Mutating a nanobody against a histidine kinase domain

A lysine on one of the target's helices faces a cluster of aspartates in the starting nanobody's CDR2 loop. The target is a signal transduction histidine kinase dimerisation/phosphoacceptor domain-containing protein from Alteromonadaceae, possibly just one domain of it. All structures and effects on binding here are computed predictions, not measurements.

Target sequence: MTDEKLAVIAKWVHDARKPLNRISMQAELVKMALNGDIPVEKAQEALDKIIVSTKDCSHALTEMMDELASGTAE

Starting nanobody: QVQLVETGGGLVQPGGSLRLSCAASGFTIDDNLLGWARQVPGKGLEWVSYIDQDGDTYYQDSVKGRFTISRDNAKSTVYLQMNSLKPEDTAVYYCATLAWSEEVGRYKLSWGQGTQVTVSS

Modelled complex:
Amino acid sequence: MTDEKLAVIAKWVHDARKPLNRISMQAELVKMALNGDIPVEKAQEALDKIIVSTKDCSHALTEMMDELASGTAE
Amino acid sequence: QVQLVETGGGLVQPGGSLRLSCAASGFTIDDNLLGWARQVPGKGLEWVSYIDQDGDTYYQDSVKGRFTISRDNAKSTVYLQMNSLKPEDTAVYYCATLAWSEEVGRYKLSWGQGTQVTVSS
């Protein structure tokens, strides 16, 4: 495995982890809103960001699969 | 190993301004929610402001238009600019973040030590 391929794999891991971290933090904001600590419209905004982040994670995984398939040649 | 250190508190006259700073270490601040809560004498903690990882902000109604939260990712620092200060803004101000806890497997609030702000003649 070349240094260039290692760099690509590291990028994929980072791209998948970032939307996962956002999901977790936005979920904590939803919990805070349900507890009355912040306004309820912040929960709706957080849920919208969670939905976008799941799509970002799915996209990152698809790109990783596509690169692995092209690198395998078989 | 999340560490938050607040500075910039002090005594100021009504109508004055202060800028609070929160130096953060142990995490990347642009990937985290950071904010300020305050302990007003005789009351519980209340959220003042936060900024999330997208740059979206929240302000308590009593501080809107007077307080501005911002962050400087290169310095790993979040700020609270407090203008038009009133005696009711007197409190201990705490920096806080949602930080991942390996011990409990979820995000938890982590707090700084606090800085005193006193607005008095």
């Amino acid at each position: 495995m070349t240094d260039e391929k290692l760099a690509v794999i590291a990028k994929w891991v980072h791209d998948a982890r970032k939307p996962l971290n956002r999901i977790s933090m936005q979920a904590e904001l939803v919990k805070m809103a349900l507890n009355g600590d912040i306004p309820v419209e912040k929960a709706q905004e957080a849920l919208d960001k969670i939905i976008v982040s799941t799509k970002d994670c799915s996209h990152a995984l698809t790109e990783m699969m596509d690169e692995l398939a092209s690198g395998t040649a078989e | 190993q999340v560490q938050l250190v607040e500075t910039g508190g002090g005594l100021v006259q009504p109508g004055g301004s202060l800028r609070l700073s929160c130096a953060a270490s142990g995490f990347t601040i642009d990937d985290n929610l950071l904010g300020w809560a305050r302990q007003v004498p005789g009351k519980g903690l209340e959220w003042v402001s936060y900024i999330d990882q997208d740059g979206d902000t929240y302000y308590q109604d009593s501080v809107k238009g007077r307080f501005t939260i911002s962050r400087d990712n290169a310095k790993s620092t979040v700020y609270l600019q407090m203008n038009s200060l009133k005696p009711e803004d007197t409190a201990v101000y705490y920096c806080a973040t949602l930080a991942w806890s390996e011990e409990v497997g979820r995000y938890k609030l982590s707090w700084g030590q606090g800085t005193q702000v006193t607005v008095s003649s």

Numbering is sequential along each chain, not by an antibody scheme. Every mutation is in the binder, and each mutant is made from and compared with the reference, the best design so far.

1. What do p.Tyr50Phe, p.Asp54Tyr and p.Leu98Ile do together? In CDR2, Tyr50 rests against the target's Leu29 and Ile38, and Asp54 forms salt bridges with its Arg22 and Lys49. Leu98 in CDR3 touches target Glu28. The mutant is computed to be strongly unfavorable and has no reliable pose. Losing Asp54's charge may matter, but no mutation is isolated.

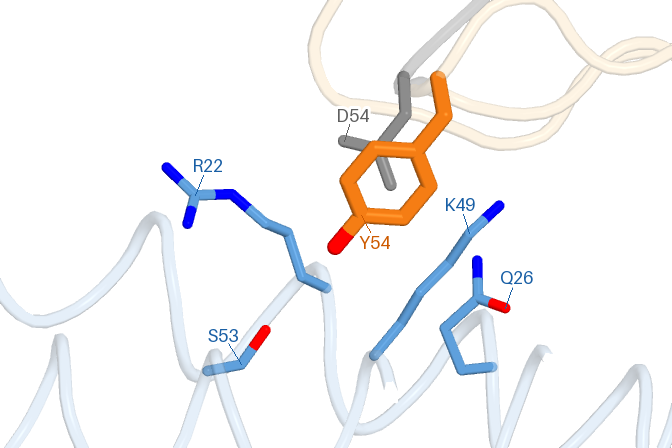
Position 54 in p.Asp54Tyr near Arg22, Gln26 and Lys49, with the old side chain gray, the new one orange and target residues blue. These views use one predicted model apiece and draw its polar contacts as dashes; the description keeps to bonds found in a majority of the models.

2. How do p.Asp31Leu, p.Leu33Tyr and p.Tyr58Lys fare? In CDR1, Asp31 grazes target Lys18 and Met25, while Leu33 meets target Leu29. Tyr58 in CDR2 lies against the target's Ile38, Pro39 and Lys42. Together they are computed to be very unfavorable. The binder cannot be placed confidently, though repulsion between the new lysine and Lys42 is one possible cause.

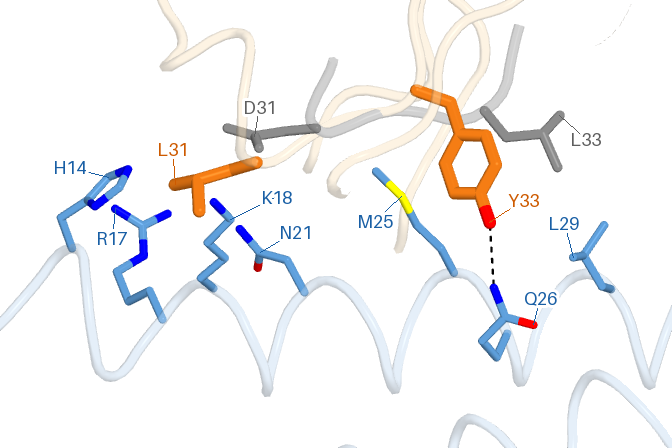
The p.Leu33Tyr and p.Asp31Leu sites with target Lys18, Met25 and Leu29.

3. What follows from p.Leu33Tyr, p.Tyr50Ile and p.Tyr107Trp? Leu33 and Tyr50 share target Leu29, and Tyr50 also reaches Ile38. Tyr107 in CDR3 hydrogen-bonds to target Asn21 and leans on Ser24, Met25 and Glu28. This set is computed to be unfavorable. Its pose is uncertain, so contacts cannot explain the result.

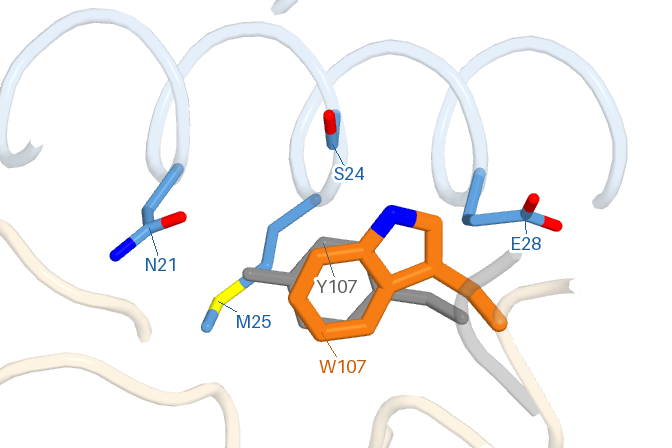
The p.Tyr107Trp mutation, overlaid on the reference pose, with target Asn21, Ser24, Met25 and Glu28.

4. What happens when p.Asp54His alone replaces the aspartate paired with target Arg22 and Lys49? The change is computed to be unfavorable, and no dependable pose emerges. A largely neutral histidine probably cannot supply the charge that suits these basic neighbors.

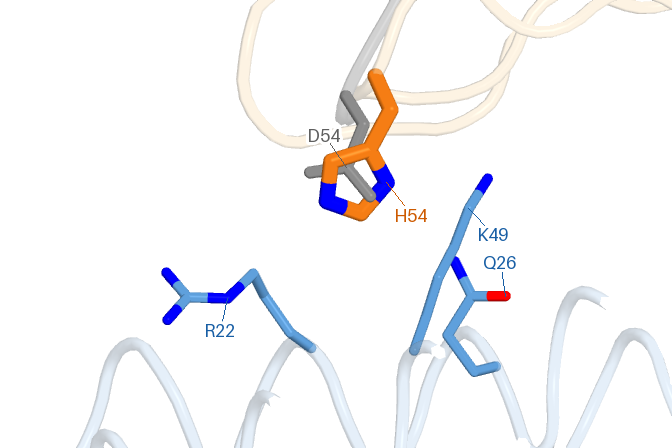
The p.Asp54His site with target Arg22, Gln26 and Lys49.

5. How does p.Gln53Ile affect a CDR2 position that lies against target Arg22 and Met25? Isoleucine is computed to be unfavorable. The binding geometry is unresolved, but a branched side chain with no polar group may sit poorly beside the arginine.

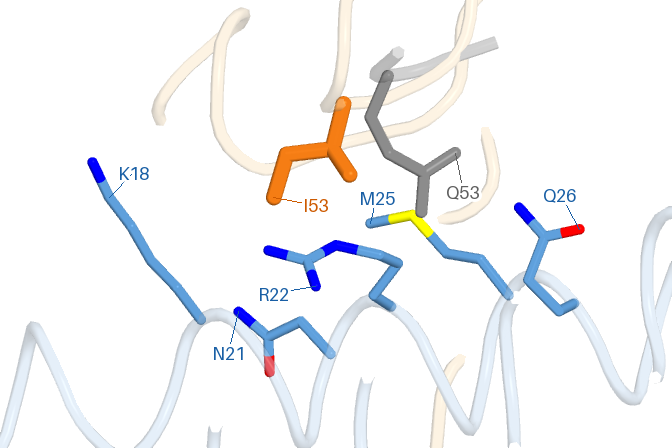
The p.Gln53Ile site with target Arg22, Met25 and Gln26.

6. What is the effect of p.Tyr107Phe, which removes the hydroxyl from the residue hydrogen-bonded to target Asn21? It is computed to be about neutral, and the reference stays. Phe107 packs against Asn21, Ser24 and Met25, without the hydrogen bond or the Glu28 contact. The ring seems to supply most of what tyrosine offers.

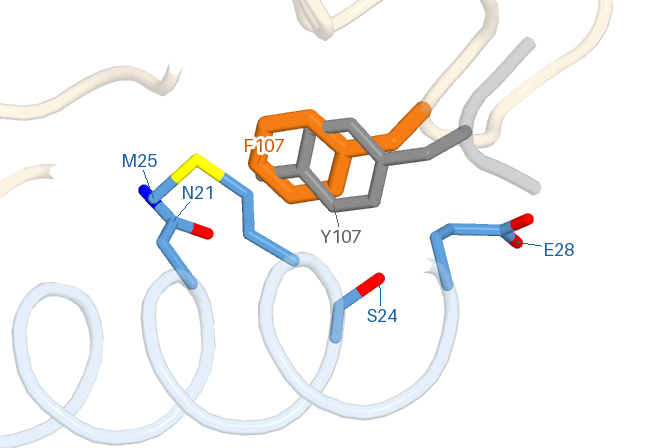
The p.Tyr107Phe site with target Asn21, Ser24, Met25 and Glu28.

7. What comes of combining p.Tyr50Arg, p.Asp54Asn and p.Asp56Tyr? Tyr50 covers target Leu29 and Ile38, both aspartates pair with target Lys49, and Asp54 also pairs with Arg22. The combination is computed to be highly unfavorable, with no trustworthy pose. Removing acids and adding an arginine plausibly mismatches this basic surface.

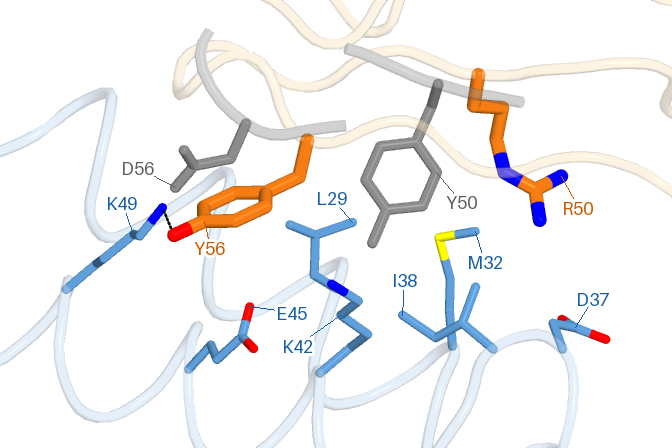
The p.Tyr50Arg and p.Asp56Tyr sites with target Leu29, Ile38 and Lys49.

8. How does p.Tyr107His perform in place of the tyrosine that spans target Asn21, Ser24, Met25 and Glu28? It is computed to be favorable and becomes the reference. His107 hydrogen-bonds to Asn21 and Ser24 and packs against them and Met25, while binder Arg106 gains a salt bridge with Glu28. A compact polar ring appears to keep the packing that phenylalanine offers while adding polar contacts.

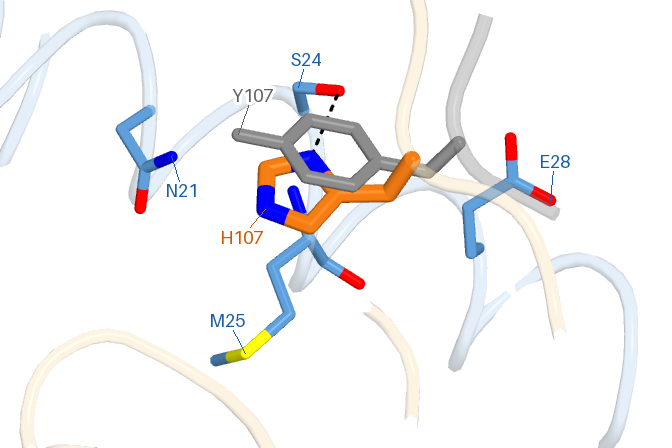
The p.Tyr107His site with target Asn21, Ser24, Met25 and Glu28.

9. What do p.Gln53Asp, p.Asp54His and p.Tyr58Trp do jointly? In the reference, Gln53 touches target Arg22, Asp54 pairs with Arg22 and Lys49, and Tyr58 lies on Ile38, Pro39 and Lys42. The mutant is computed to be roughly neutral and is not kept. Asp53 forms a salt bridge with Arg22, His54 hydrogen-bonds to it, and Trp58 keeps tyrosine's partners. Binder Asp31 gains a salt bridge with target Lys18, but hydrogen bonds from binder Asp52 to Gln26 and from the Thr57 backbone to Lys42 disappear. Gains and losses may cancel.

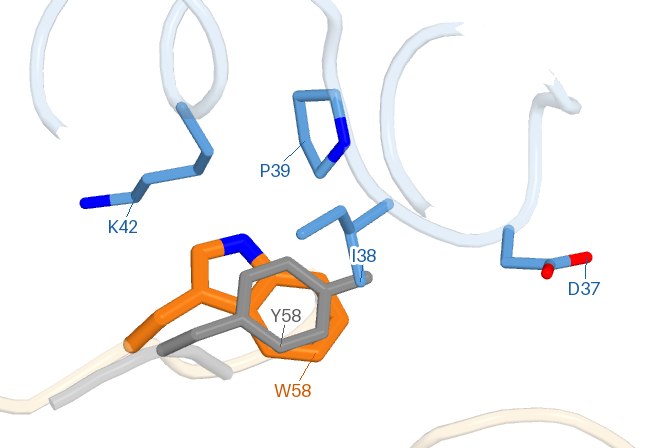
The p.Tyr58Trp site with target Ile38, Pro39 and Lys42.

10. What does p.Asp54His do by itself in the His107 reference, where Asp54 still pairs with target Arg22 and Lys49? It is computed to be strongly unfavorable, leaving the pose undetermined. The other mutations in mutant 9 therefore seem to compensate, perhaps because Asp53 supplies a nearby negative charge.

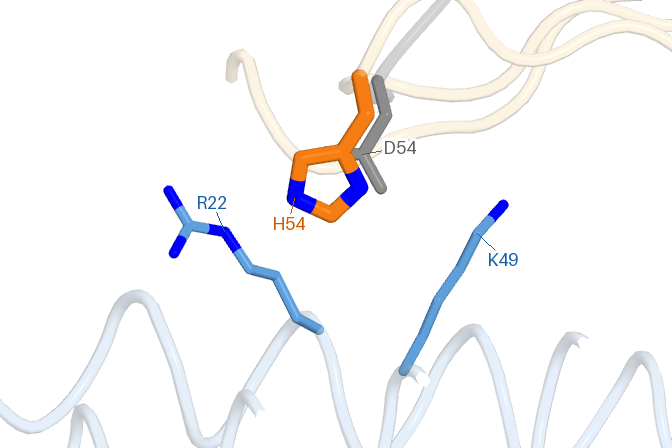
The p.Asp54His site with target Arg22 and Lys49.

11. How does p.Tyr58Arg fare where the ring meets the target's loop residues Ile38 and Pro39 and its helical Lys42? Arginine is computed to be very unfavorable. No convincing pose is found, but it probably sacrifices aromatic packing while bringing positive charge near the lysine.

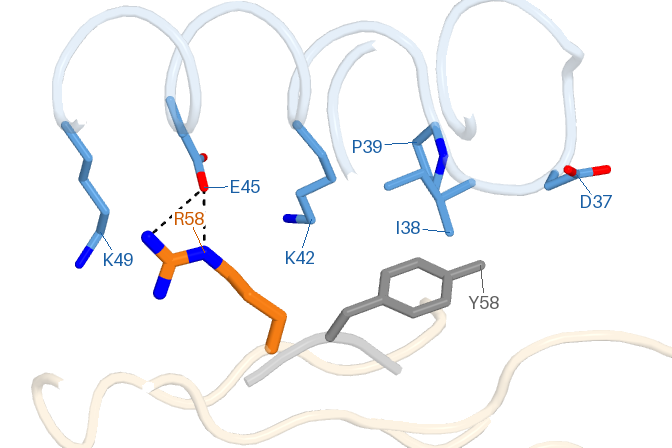
The p.Tyr58Arg site with target Ile38, Pro39 and Lys42.

12. What results from the charge reversal p.Arg106Asp? Arg106 in CDR3 pairs with target Glu28 but also sits near the like-charged Lys31. The reversal is computed to be highly unfavorable. Asp106 makes no lasting target contact, and framework Trp47 loses its contact with target Ile38. The Glu28 pairing apparently outweighs any repulsion from Lys31.

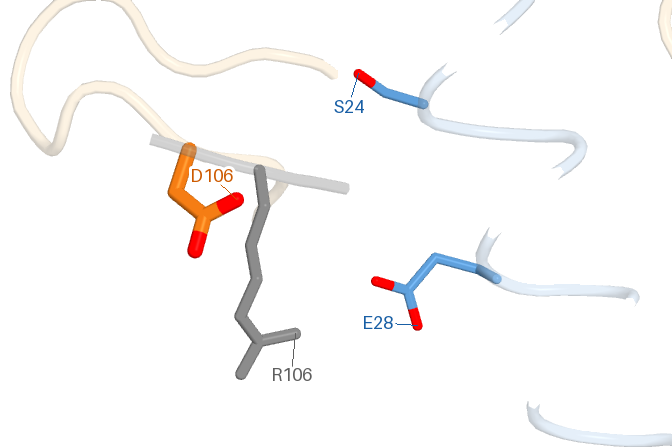
The p.Arg106Asp site with target Ser24 and Glu28.

13. What does p.His107Arg do to the position that hydrogen-bonds to target Asn21 and Ser24 and touches Met25? This mutant is computed to be unfavorable by a wide margin. Arg107 keeps a bond to Ser24 and packs against Met25 and Glu28, but loses Asn21, and binder Arg106 loses its salt bridge. The long cation may displace its neighbor from Glu28.

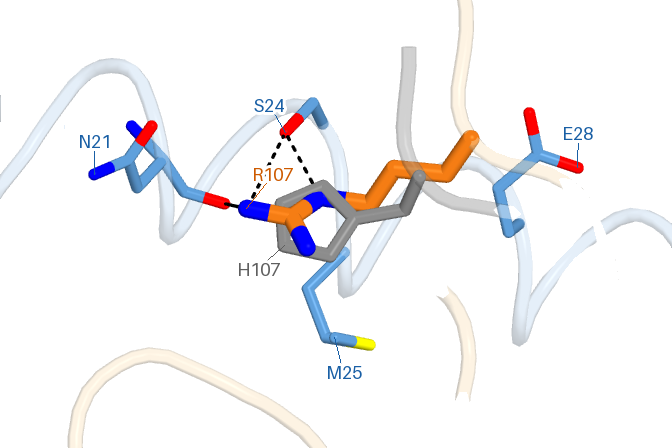
The p.His107Arg site with target Asn21, Ser24, Met25 and Glu28.

14. How do p.Asp54Ser, p.Leu98Phe and p.His107Lys act together? Asp54 pairs with target Arg22 and Lys49, Leu98 touches Met25 and Glu28, and His107 engages Asn21, Ser24 and Met25. The trio is computed to be strongly unfavorable and cannot be positioned reliably. The changes at 54 and 107 resemble earlier costly ones, so little can be inferred about Phe98.

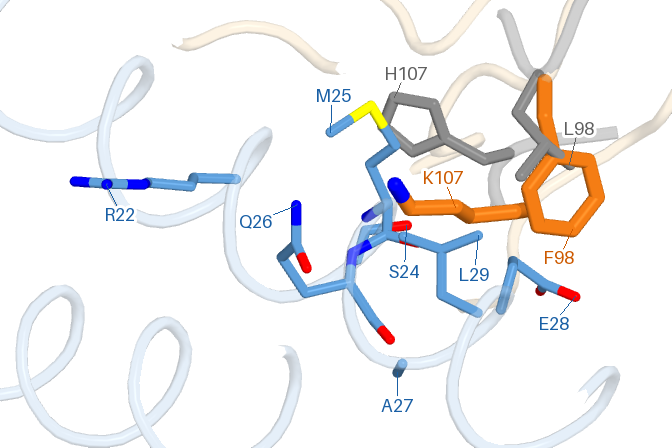
The p.His107Lys and p.Leu98Phe mutations, overlaid on the reference pose, with target Ser24, Met25 and Glu28.

15. What about p.Leu33Pro, p.Asp52Trp and p.Tyr58Gln? Leu33 meets target Leu29, Asp52 in CDR2 hydrogen-bonds to Gln26 and pairs with Lys49, and Tyr58 covers Ile38, Pro39 and Lys42. The result is computed to be very unfavorable, without a credible pose. Backbone strain from proline, the lost acid or the lost ring could each contribute.

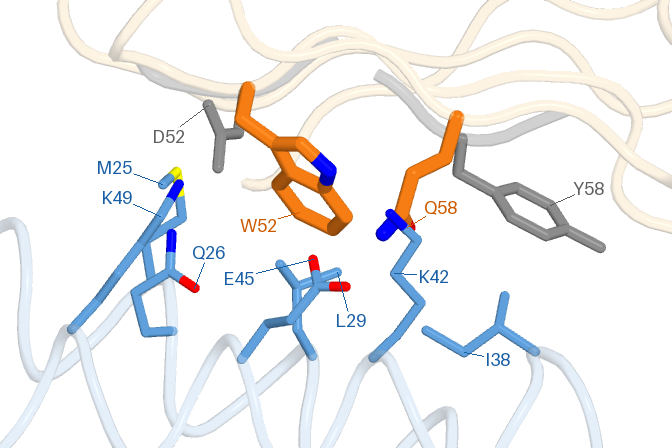
The p.Tyr58Gln and p.Asp52Trp mutations, overlaid on the reference pose, with target Gln26, Ile38, Lys42 and Lys49.

16. What is the outcome of p.Leu33Phe, p.Gln53Tyr and p.Tyr58Trp? Leu33 touches target Leu29, Gln53 touches Arg22, and Tyr58 touches Ile38, Pro39 and Lys42. The set is computed to be favorable, and all three mutations enter the reference. Phe33 and Trp58 keep their predecessors' partners, while Tyr53 spreads across Arg22, Gln26 and Lys49. Binder Asp31 now packs against Lys18 and takes over the Arg22 salt bridge from Asp54. On the other hand, binder Thr57 loses its backbone bond to Lys42, and Asp56 approaches the like-charged Glu45. Broader aromatic packing may explain the gain, but no single mutation can be credited.

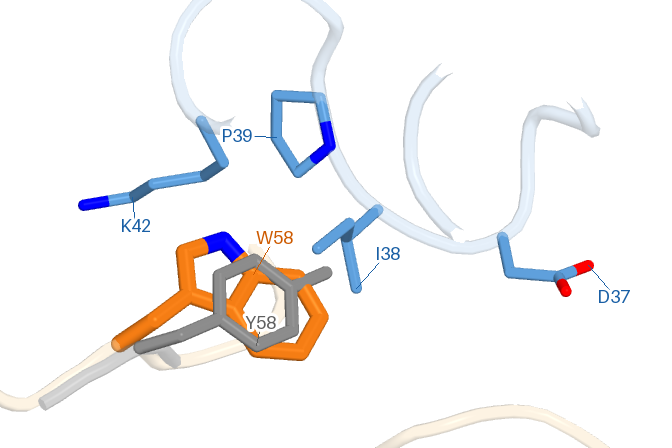
The p.Tyr58Trp site with target Asp37, Ile38, Pro39 and Lys42.

17. How does p.Asp31Val fare, given that Asp31 now touches target Lys18 and pairs with Arg22? Valine is computed to be unfavorable. It holds no persistent target contact, although binder Trp47 picks up target Asp37. The lost charge pairing is the likely cost.

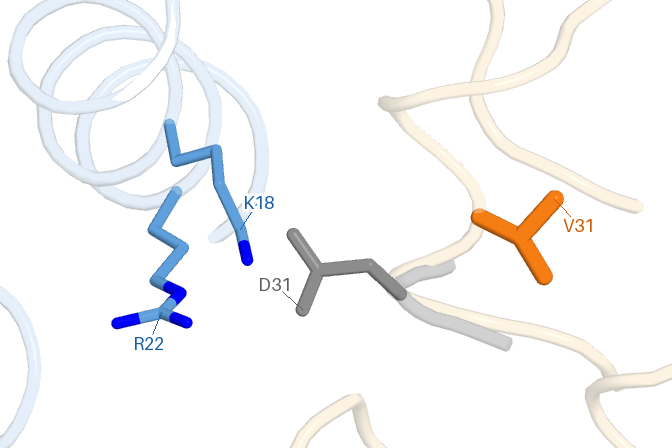
The p.Asp31Val site with target Lys18 and Arg22.

18. What do p.Asp31Tyr, p.Phe33Trp and p.Asp52Phe produce? Asp31 engages target Lys18 and Arg22, Phe33 meets Leu29, and Asp52 engages Gln26 and Lys49. This mutant is computed to be highly unfavorable, and its placement is uncertain. Lost acids and added bulk are both plausible causes.

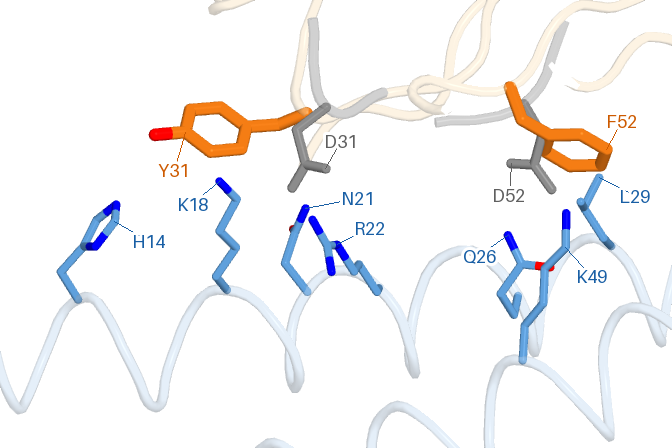
The p.Asp52Phe and p.Asp31Tyr mutations, overlaid on the reference pose, with target Lys18, Arg22, Gln26 and Lys49.

The best design overall is mutant 16, carrying p.Leu33Phe, p.Gln53Tyr, p.Tyr58Trp and p.Tyr107His. It is computed to be far more favorable than the start, though its interface is predicted with only moderate confidence.

Final nanobody: QVQLVETGGGLVQPGGSLRLSCAASGFTIDDNFLGWARQVPGKGLEWVSYIDYDGDTWYQDSVKGRFTISRDNAKSTVYLQMNSLKPEDTAVYYCATLAWSEEVGRHKLSWGQGTQVTVSS

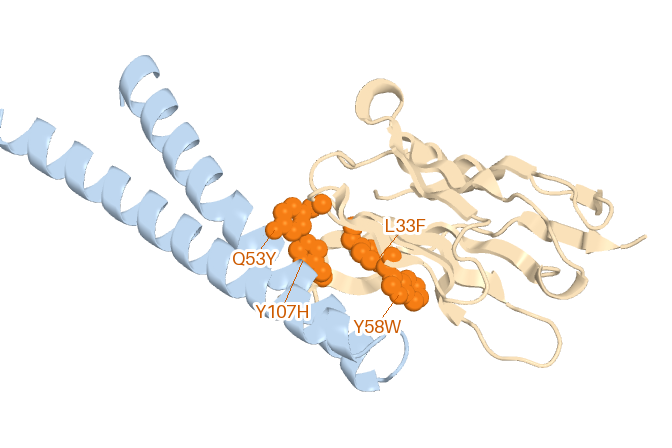
The whole final complex, with the target pale blue, the binder pale orange and side chains that differ from the start as orange spheres.

Against this target, the predictions favor acids facing the basic helical patch: binder Asp31 for Arg22, and Asp52, Asp54 and Asp56 for Lys49. Single mutations support this at 31 and 54, whereas 52 and 56 change only in combinations. They also favor aromatic packing, with binder Phe33 on Leu29, Tyr53 across Arg22, Gln26 and Lys49, and Trp58 on Ile38, Pro39 and Lys42, a set supported only as a group. Binder Trp47, Tyr50 and Leu98 cover further nonpolar surface at Met32, Ile38 and Met25.

In CDR3, the predictions favor arginine at 106 for target Glu28 and a compact polar ring at 107, where the final histidine hydrogen-bonds to Ser24 and packs against Asn21 and Met25. They argue against removing the CDR1 and CDR2 acids without compensation, and against isoleucine at 53, aspartate at 106, and arginine at 58 or 107.